Client: The target is the DUF4298 domain-containing protein from Peptostreptococcus russellii.

Target sequence: MKIRNEKYEEQLARVIHMEEICDRVIEALLSKEDVYKNLKILKSQIQELKAYYEGPDWLEDFDADRRELFPKDLKRGILAEDTLYNLLYDVDKVLRIKGK

Starting binder: SSEEEREVALYMILRILEAMGLGGIDKDELKKKLEENGGKDVDVDKILDELISKFIEKEKKNMEEDETEEEIKEQAEVYREELSKYILAFIKN

A model of the two together, with the target as the first chain:
Amino acid sequence: MKIRNEKYEEQLARVIHMEEICDRVIEALLSKEDVYKNLKILKSQIQELKAYYEGPDWLEDFDADRRELFPKDLKRGILAEDTLYNLLYDVDKVLRIKGK
Amino acid sequence: SSEEEREVALYMILRILEAMGLGGIDKDELKKKLEENGGKDVDVDKILDELISKFIEKEKKNMEEDETEEEIKEQAEVYREELSKYILAFIKN
């Protein structure tokens, strides 16, 4: 039996939102042309993703996932240990090459 | 459940508004405003126009050297699509 707390809908919404951002960032990184421009369009969303990973929320959601508190069919690849680290590293590489 | 889906949509809207710098909105107050509109398509577009206009004005005031108004409008289009999705999801349920 799954125990649902008062934060469940908030955690679920947060994971869904971060997964959608992650998909957009991946699409931008894989674009055939002007990866830098496409990432600039996502500036605010990249900041959301950084704040999520670097703050307490990612760990709370990681723990909830390991305790199997999310629906089985939820897209949650961002809760794999290295996914966001690797993604944000790739983003930073692109954004730093603009020549300061 | 329909109520769970409504709550998730509401939290999505709140997170998007916070990311846009338009946060500080009470969850119950937002819920009340969305229930007043009754799901009319015209009312949703009006809500989106107002929120997106506020975002664009805010970003223009804080525009960095390497940003253009076109880029700000493209950023706004991403947020408009997200907000539209979750506002409609809330109203449908």

Consultant: All structures and binding effects here are computed predictions, not measurements.

Client: If E4D/R15F/E74Q were the only difference from the starting binder, would predicted binding remain the same?

Consultant: No, it would fall sharply. In the parent sequence, E4 forms a salt bridge with target R4, R15 lies against target R14, and E74 touches target I41. The variant has no reliable docked arrangement, and no single replacement can be blamed.

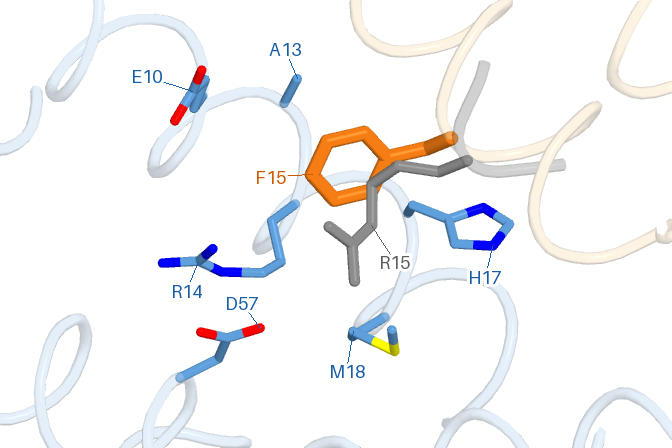
R15F near target R14, H17 and D57, with the old side chain gray, the new one orange and target residues blue. The close-ups each come from a single predicted structure, whose polar contacts are dashed; the description keeps to bonds found in a majority of the models.

Client: Weaker or stronger in the predictions: the binder with V8E/K60I/Y79H?

Consultant: Neither. V8, in helix 1, trades its packing with target E9, L12 and A13 for a like charge beside E9. H79, in helix 4, hydrogen-bonds to target S44 instead of E48, while position 60 makes no lasting contact either way. Opposing effects may cancel, and the parent sequence stays.

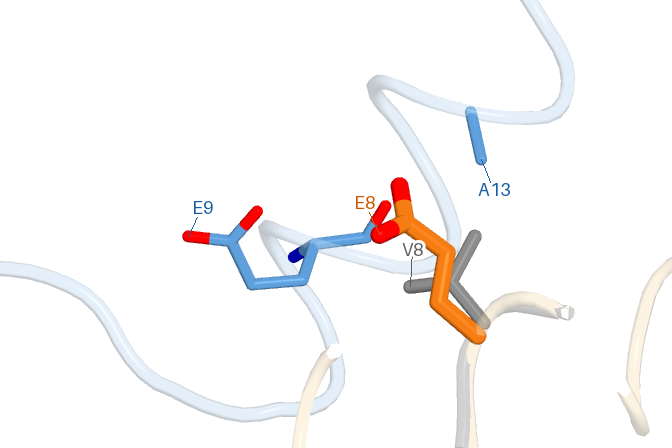
V8E near target E9 and A13, with the old binder superimposed on the new pose.

Client: Is R15E expected to make this binder stickier to the target?

Consultant: No, far less sticky. R15 sits in helix 1 against the target's equally positive R14, so an acid looks attractive, yet no dependable complex emerges. Arginine's long reach may matter more than that repulsion, and the target's nearby D57 could disfavor an acid.

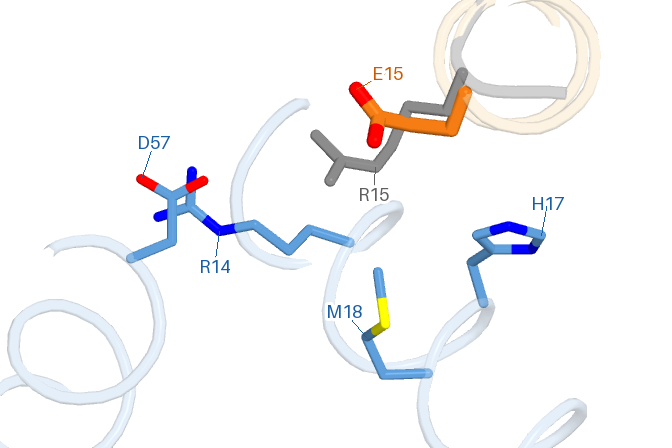
R15E overlaid on the earlier pose, near target R14, H17 and D57.

Client: With E71I as the only difference, would computed binding remain the same?

Consultant: No, it would increase greatly. E71, in helix 4, forms a salt bridge with target K40, whereas isoleucine nestles against that residue. Lysine has a hydrocarbon stem beneath its charged tip, and covering it may be worth more than an exposed ion pair. This variant becomes the parent sequence.

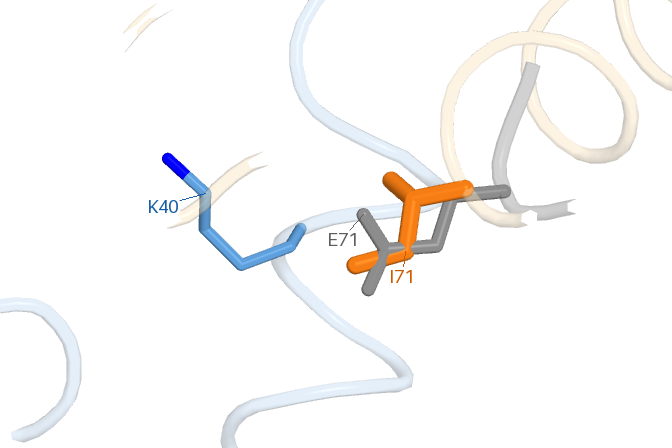
E71I beside target K40.

Client: Is the binder with I71T predicted to be weaker or stronger?

Consultant: Weaker. Threonine is branched like isoleucine but smaller and more polar, and it only grazes target K40. That supports the inference that this position needs nonpolar bulk, so I71 stays.

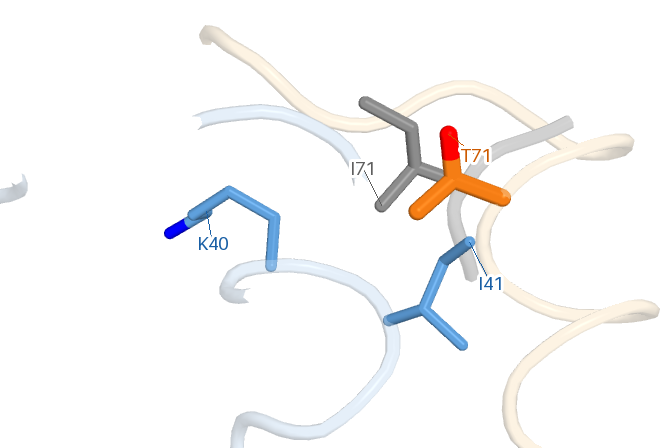
I71T near target K40 and I41.

Client: Does V78D make the modelled binder stickier?

Consultant: No, much less sticky. V78, in helix 4, rests against target L42 and Q45, and with aspartate the binder finds no convincing placement. Pressing a charge against leucine probably costs water contacts that nothing repays.

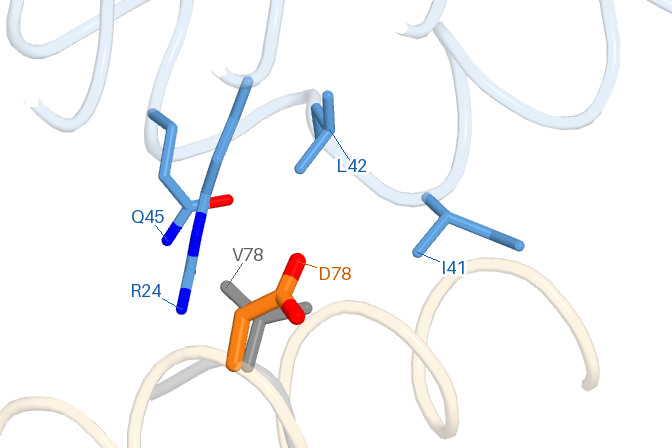
V78D overlaid on the earlier pose, near target R24, L42 and Q45.

Client: Would V8N/E59Y/E81R leave predicted binding the same?

Consultant: No, it would decrease. N8 touches target E9 as valine does. However, Y59, in helix 3, gives up a salt bridge to target K43 for glancing contact, and R81, in helix 4, turns a bridge to target R24 into a meeting of like charges. The lost pairs are plausible causes, though neither is isolated.

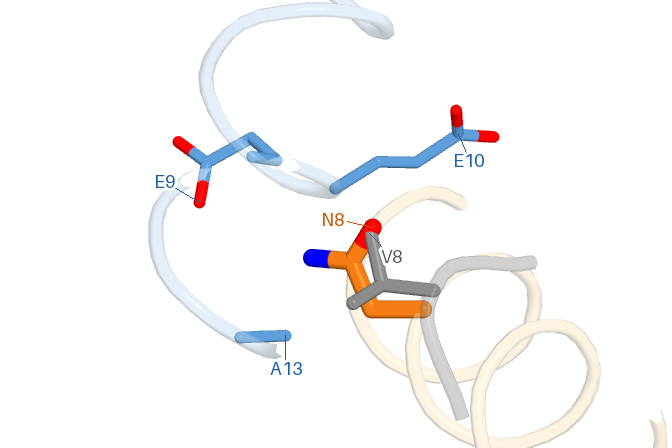
V8N near target E9, E10 and A13.

Client: Weaker or stronger, as computed: the binder with A19P?

Consultant: Neither. Alanine and proline both sit against target E48 from helix 1. Proline can strain a helix, but it appears tolerated here. With no clear gain, the parent sequence keeps A19.

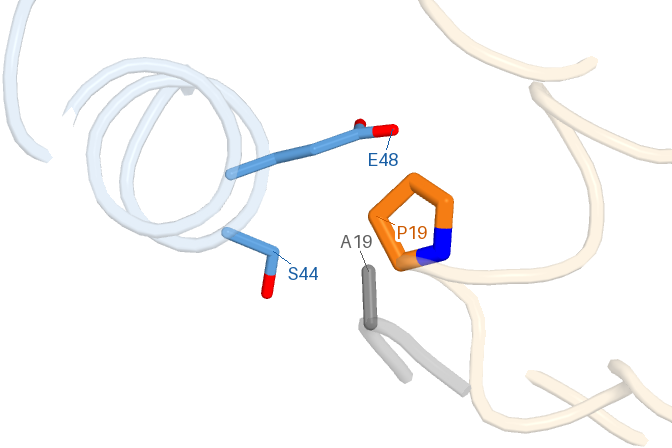
A19P near target S44 and E48.

Client: Should R15K/E64L/Y86H make the binder stickier, going by the predictions?

Consultant: No, far less sticky. In the current parent sequence, R15 pairs with target D57, the loop residue E64 pairs with target K40 and K43, and Y86 hydrogen-bonds to target H17. The variant cannot be placed with confidence, and any of these replacements could be responsible.

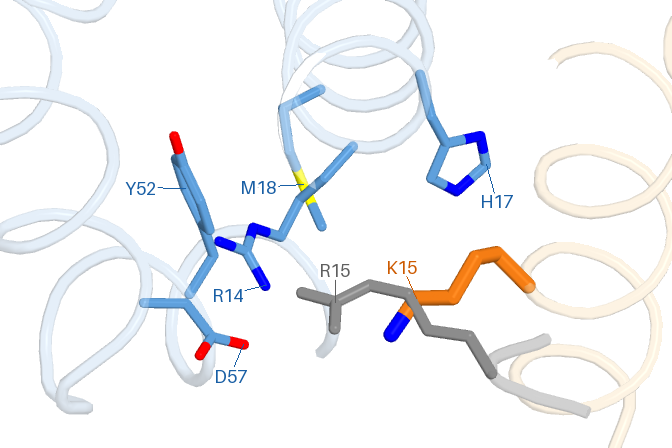
R15K near target R14, H17 and D57.

Client: If only Q75M differed from the parent sequence, would modelled binding remain the same?

Consultant: No, it would drop steeply. From helix 4, Q75 hydrogen-bonds to the backbone of target K40 while touching I41. Methionine is similar in size but cannot donate that bond, which may explain why no trustworthy complex appears.

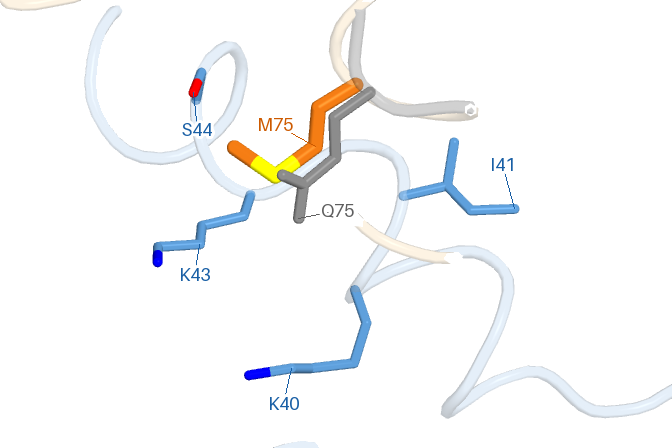
Q75M overlaid on the earlier pose, near target K40, I41 and S44.

Client: Is the binder with E82R expected to be weaker or stronger?

Consultant: Weaker. E82, in helix 4, forms a salt bridge with target R24, although it also lies near target E48. Arginine hydrogen-bonds to target H17 and reaches I21, but puts a positive charge beside R24. The new contacts apparently fail to offset that reversal.

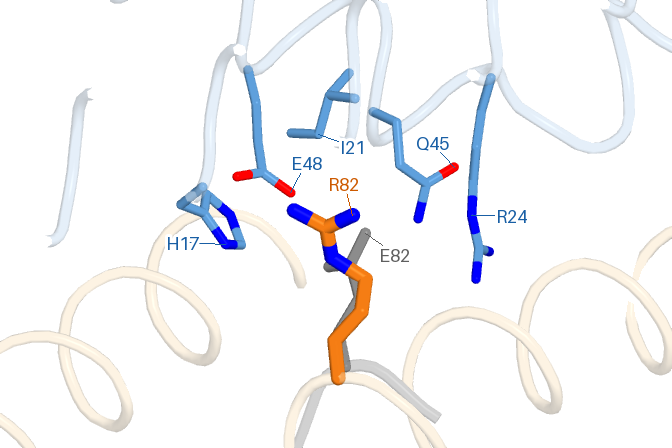
E82R near target H17, I21 and R24.

Client: Does R15K/I71E/K85E make the binder stickier in the computed complex?

Consultant: No, much less sticky, and its position on the target becomes uncertain. The variant shortens the binder's partner for target D57, removes the isoleucine against target K40, and puts an acid where K85 pairs with target E20. Undoing E71I is an obvious suspect, but the replacements may all contribute.

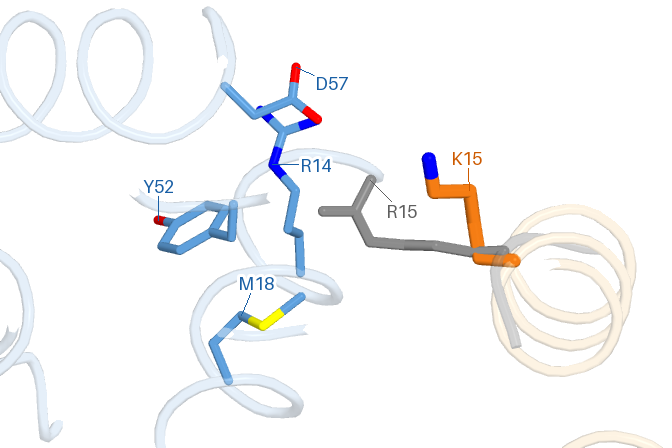
R15K near target R14, M18 and D57.

Client: If Y79H were the only difference, would predicted binding remain the same?

Consultant: No, it would increase. Y79 hydrogen-bonds to and leans on target S44, while histidine bonds to both S44 and Q45. The smaller polar ring may fit this patch better. Its earlier neutral showing comes with other replacements and a different parent sequence. H79 is carried forward.

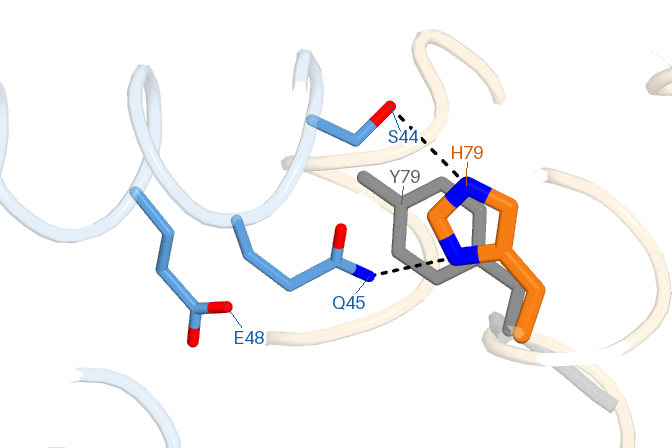
Y79H near target S44, Q45 and E48.

Client: Weaker or stronger in the predictions: the binder with R6K/M12N/K73L?

Consultant: Stronger. M12, in helix 1, touches target A13, R14 and H17. Asparagine stays against A13 and H17 and adds a hydrogen bond to the A13 backbone. Positions 6 and 73 have no consistent target contact before or after. N12 is therefore the likeliest contributor, though this variant cannot establish that. All three enter the parent sequence.

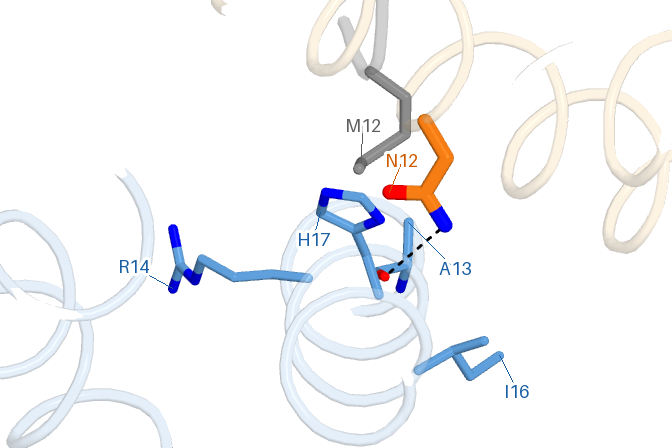
M12N near target A13, R14 and H17.

Client: Is E82D predicted to make this binder stickier?

Consultant: No, far less sticky. E82 now pairs with target R24 and hydrogen-bonds to target Q45. Aspartate keeps the charge but is one carbon shorter, and no reliable complex results. Since the long arginine at least retains a defined pose, reach seems to matter here as well as charge.

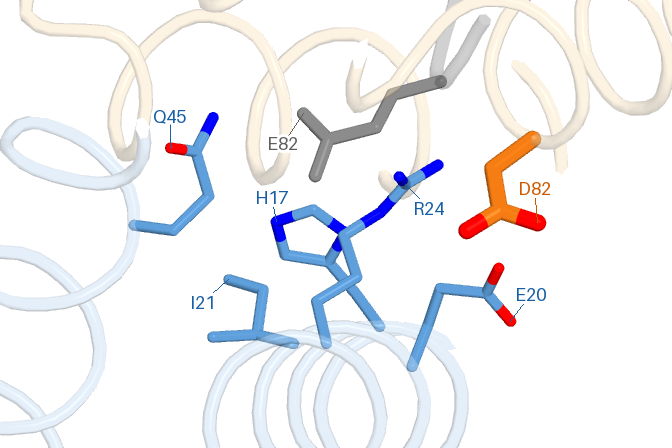
E82D overlaid on the earlier pose, near target E20, R24 and Q45.

Client: Would computed binding remain the same with E4M/E67R/E82D?

Consultant: No, it would fall sharply, with no credible docking. The replacements remove the acids through which E4 pairs with target R4 and the loop residue E67 with target K43. E82D alone already causes a large predicted loss, so this says little about the other two.

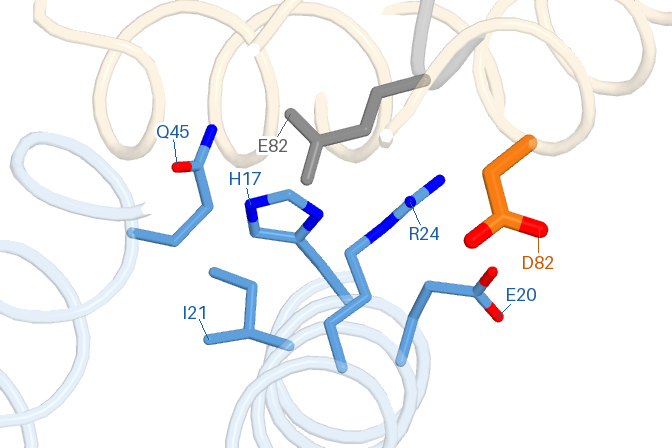
E82D from this variant, overlaid on the earlier pose near target R24 and Q45.

Client: Is the modelled binder weaker or stronger with E4K/E74D/H79R?

Consultant: Neither. K4 faces target R4 with a like charge instead of a salt bridge, and D74 keeps the contact with target I41. H79 only brushes target S44 and Q45 in this parent sequence, whereas arginine hydrogen-bonds to S44, lies along Q45 and pairs with target E48. Gains and losses may balance, and none of these replacements is kept.

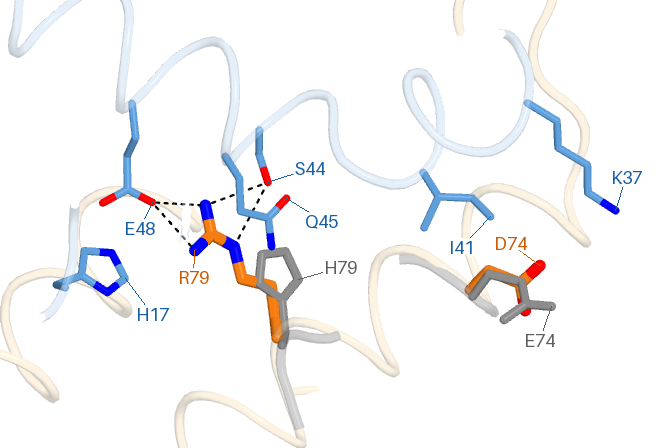
H79R and E74D near target I41, S44, Q45 and E48.

Client: Is N12M expected to make the binder stickier?

Consultant: No, much less sticky. Methionine cannot supply asparagine's hydrogen bond to the backbone of target A13, and the variant has no dependable placement. This supports a role for N12 alongside K6 and L73. Earlier parent sequences dock with M12, however, so the contacts do not explain the size of the loss.

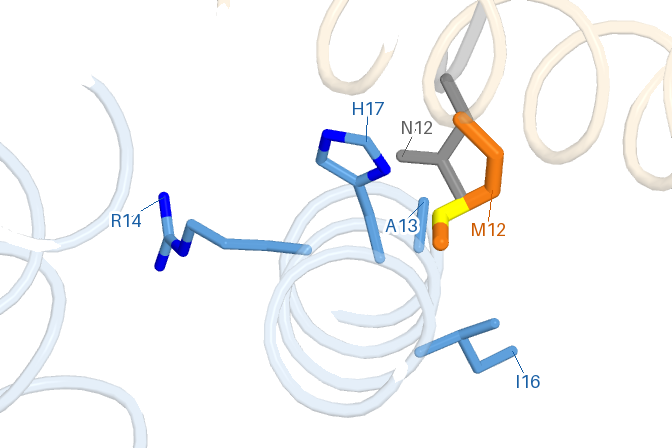
N12M overlaid on the earlier pose, near target A13, R14 and H17.

Client: If Y11F were the only difference, would predicted binding remain the same?

Consultant: Yes, about the same. Y11, in helix 1, lies against target E9, E10 and A13, and phenylalanine against E6, E9 and E10. The ring seems to do the work, with the hydroxyl dispensable. The parent sequence keeps Y11.

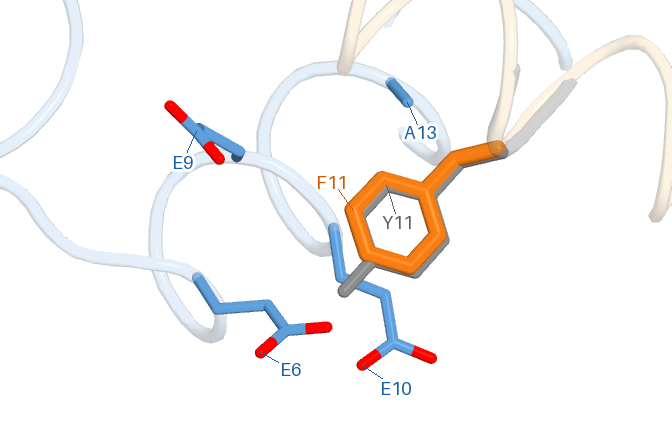
Y11F near target E6, E9, E10 and A13.

Client: Which design comes out best overall?

Consultant: The one carrying R6K/M12N/I71 in place of the original residues, together with L73 and H79; in full, R6K/M12N/E71I/K73L/Y79H. It is predicted to bind far better than the starting binder, with a confidently modelled interface.

Final sequence: SSEEEKEVALYNILRILEAMGLGGIDKDELKKKLEENGGKDVDVDKILDELISKFIEKEKKNMEEDETEEIILEQAEVHREELSKYILAFIKN

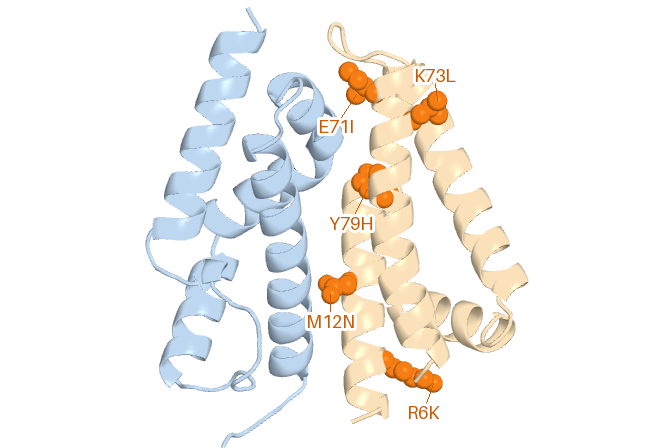
The final complex, with the target pale blue, the binder pale orange and side chains that differ from the start as orange spheres.

Client: What does this target want from a binder?

Consultant: The predictions favor an interface carried by binder helices 1 and 4. On helix 4, they favor nonpolar side chains at I71, against target K40, and V78, against target L42. Q75 supplies a hydrogen bond to the target's K40 backbone, and position 82 needs glutamate's length and charge for target R24 and Q45. Histidine beats tyrosine at 79, though its hydrogen bonds do not persist in every model.

On helix 1, they favor an aromatic ring at 11, asparagine at 12 for the target's A13 backbone, and arginine at 15 beside target R14 and H17. Around this core, the binder's loop acids E64, D66 and E67 meet target K40 and K43, while its E81 and K85 pair with target R24 and E20. Those pairs are less firmly established, since none is changed alone.

The predictions argue against a charged or small polar residue at 71, aspartate at 78, methionine at 75 or, in the final background, at 12, an acid at 15, and shortening or reversing the charge of E82.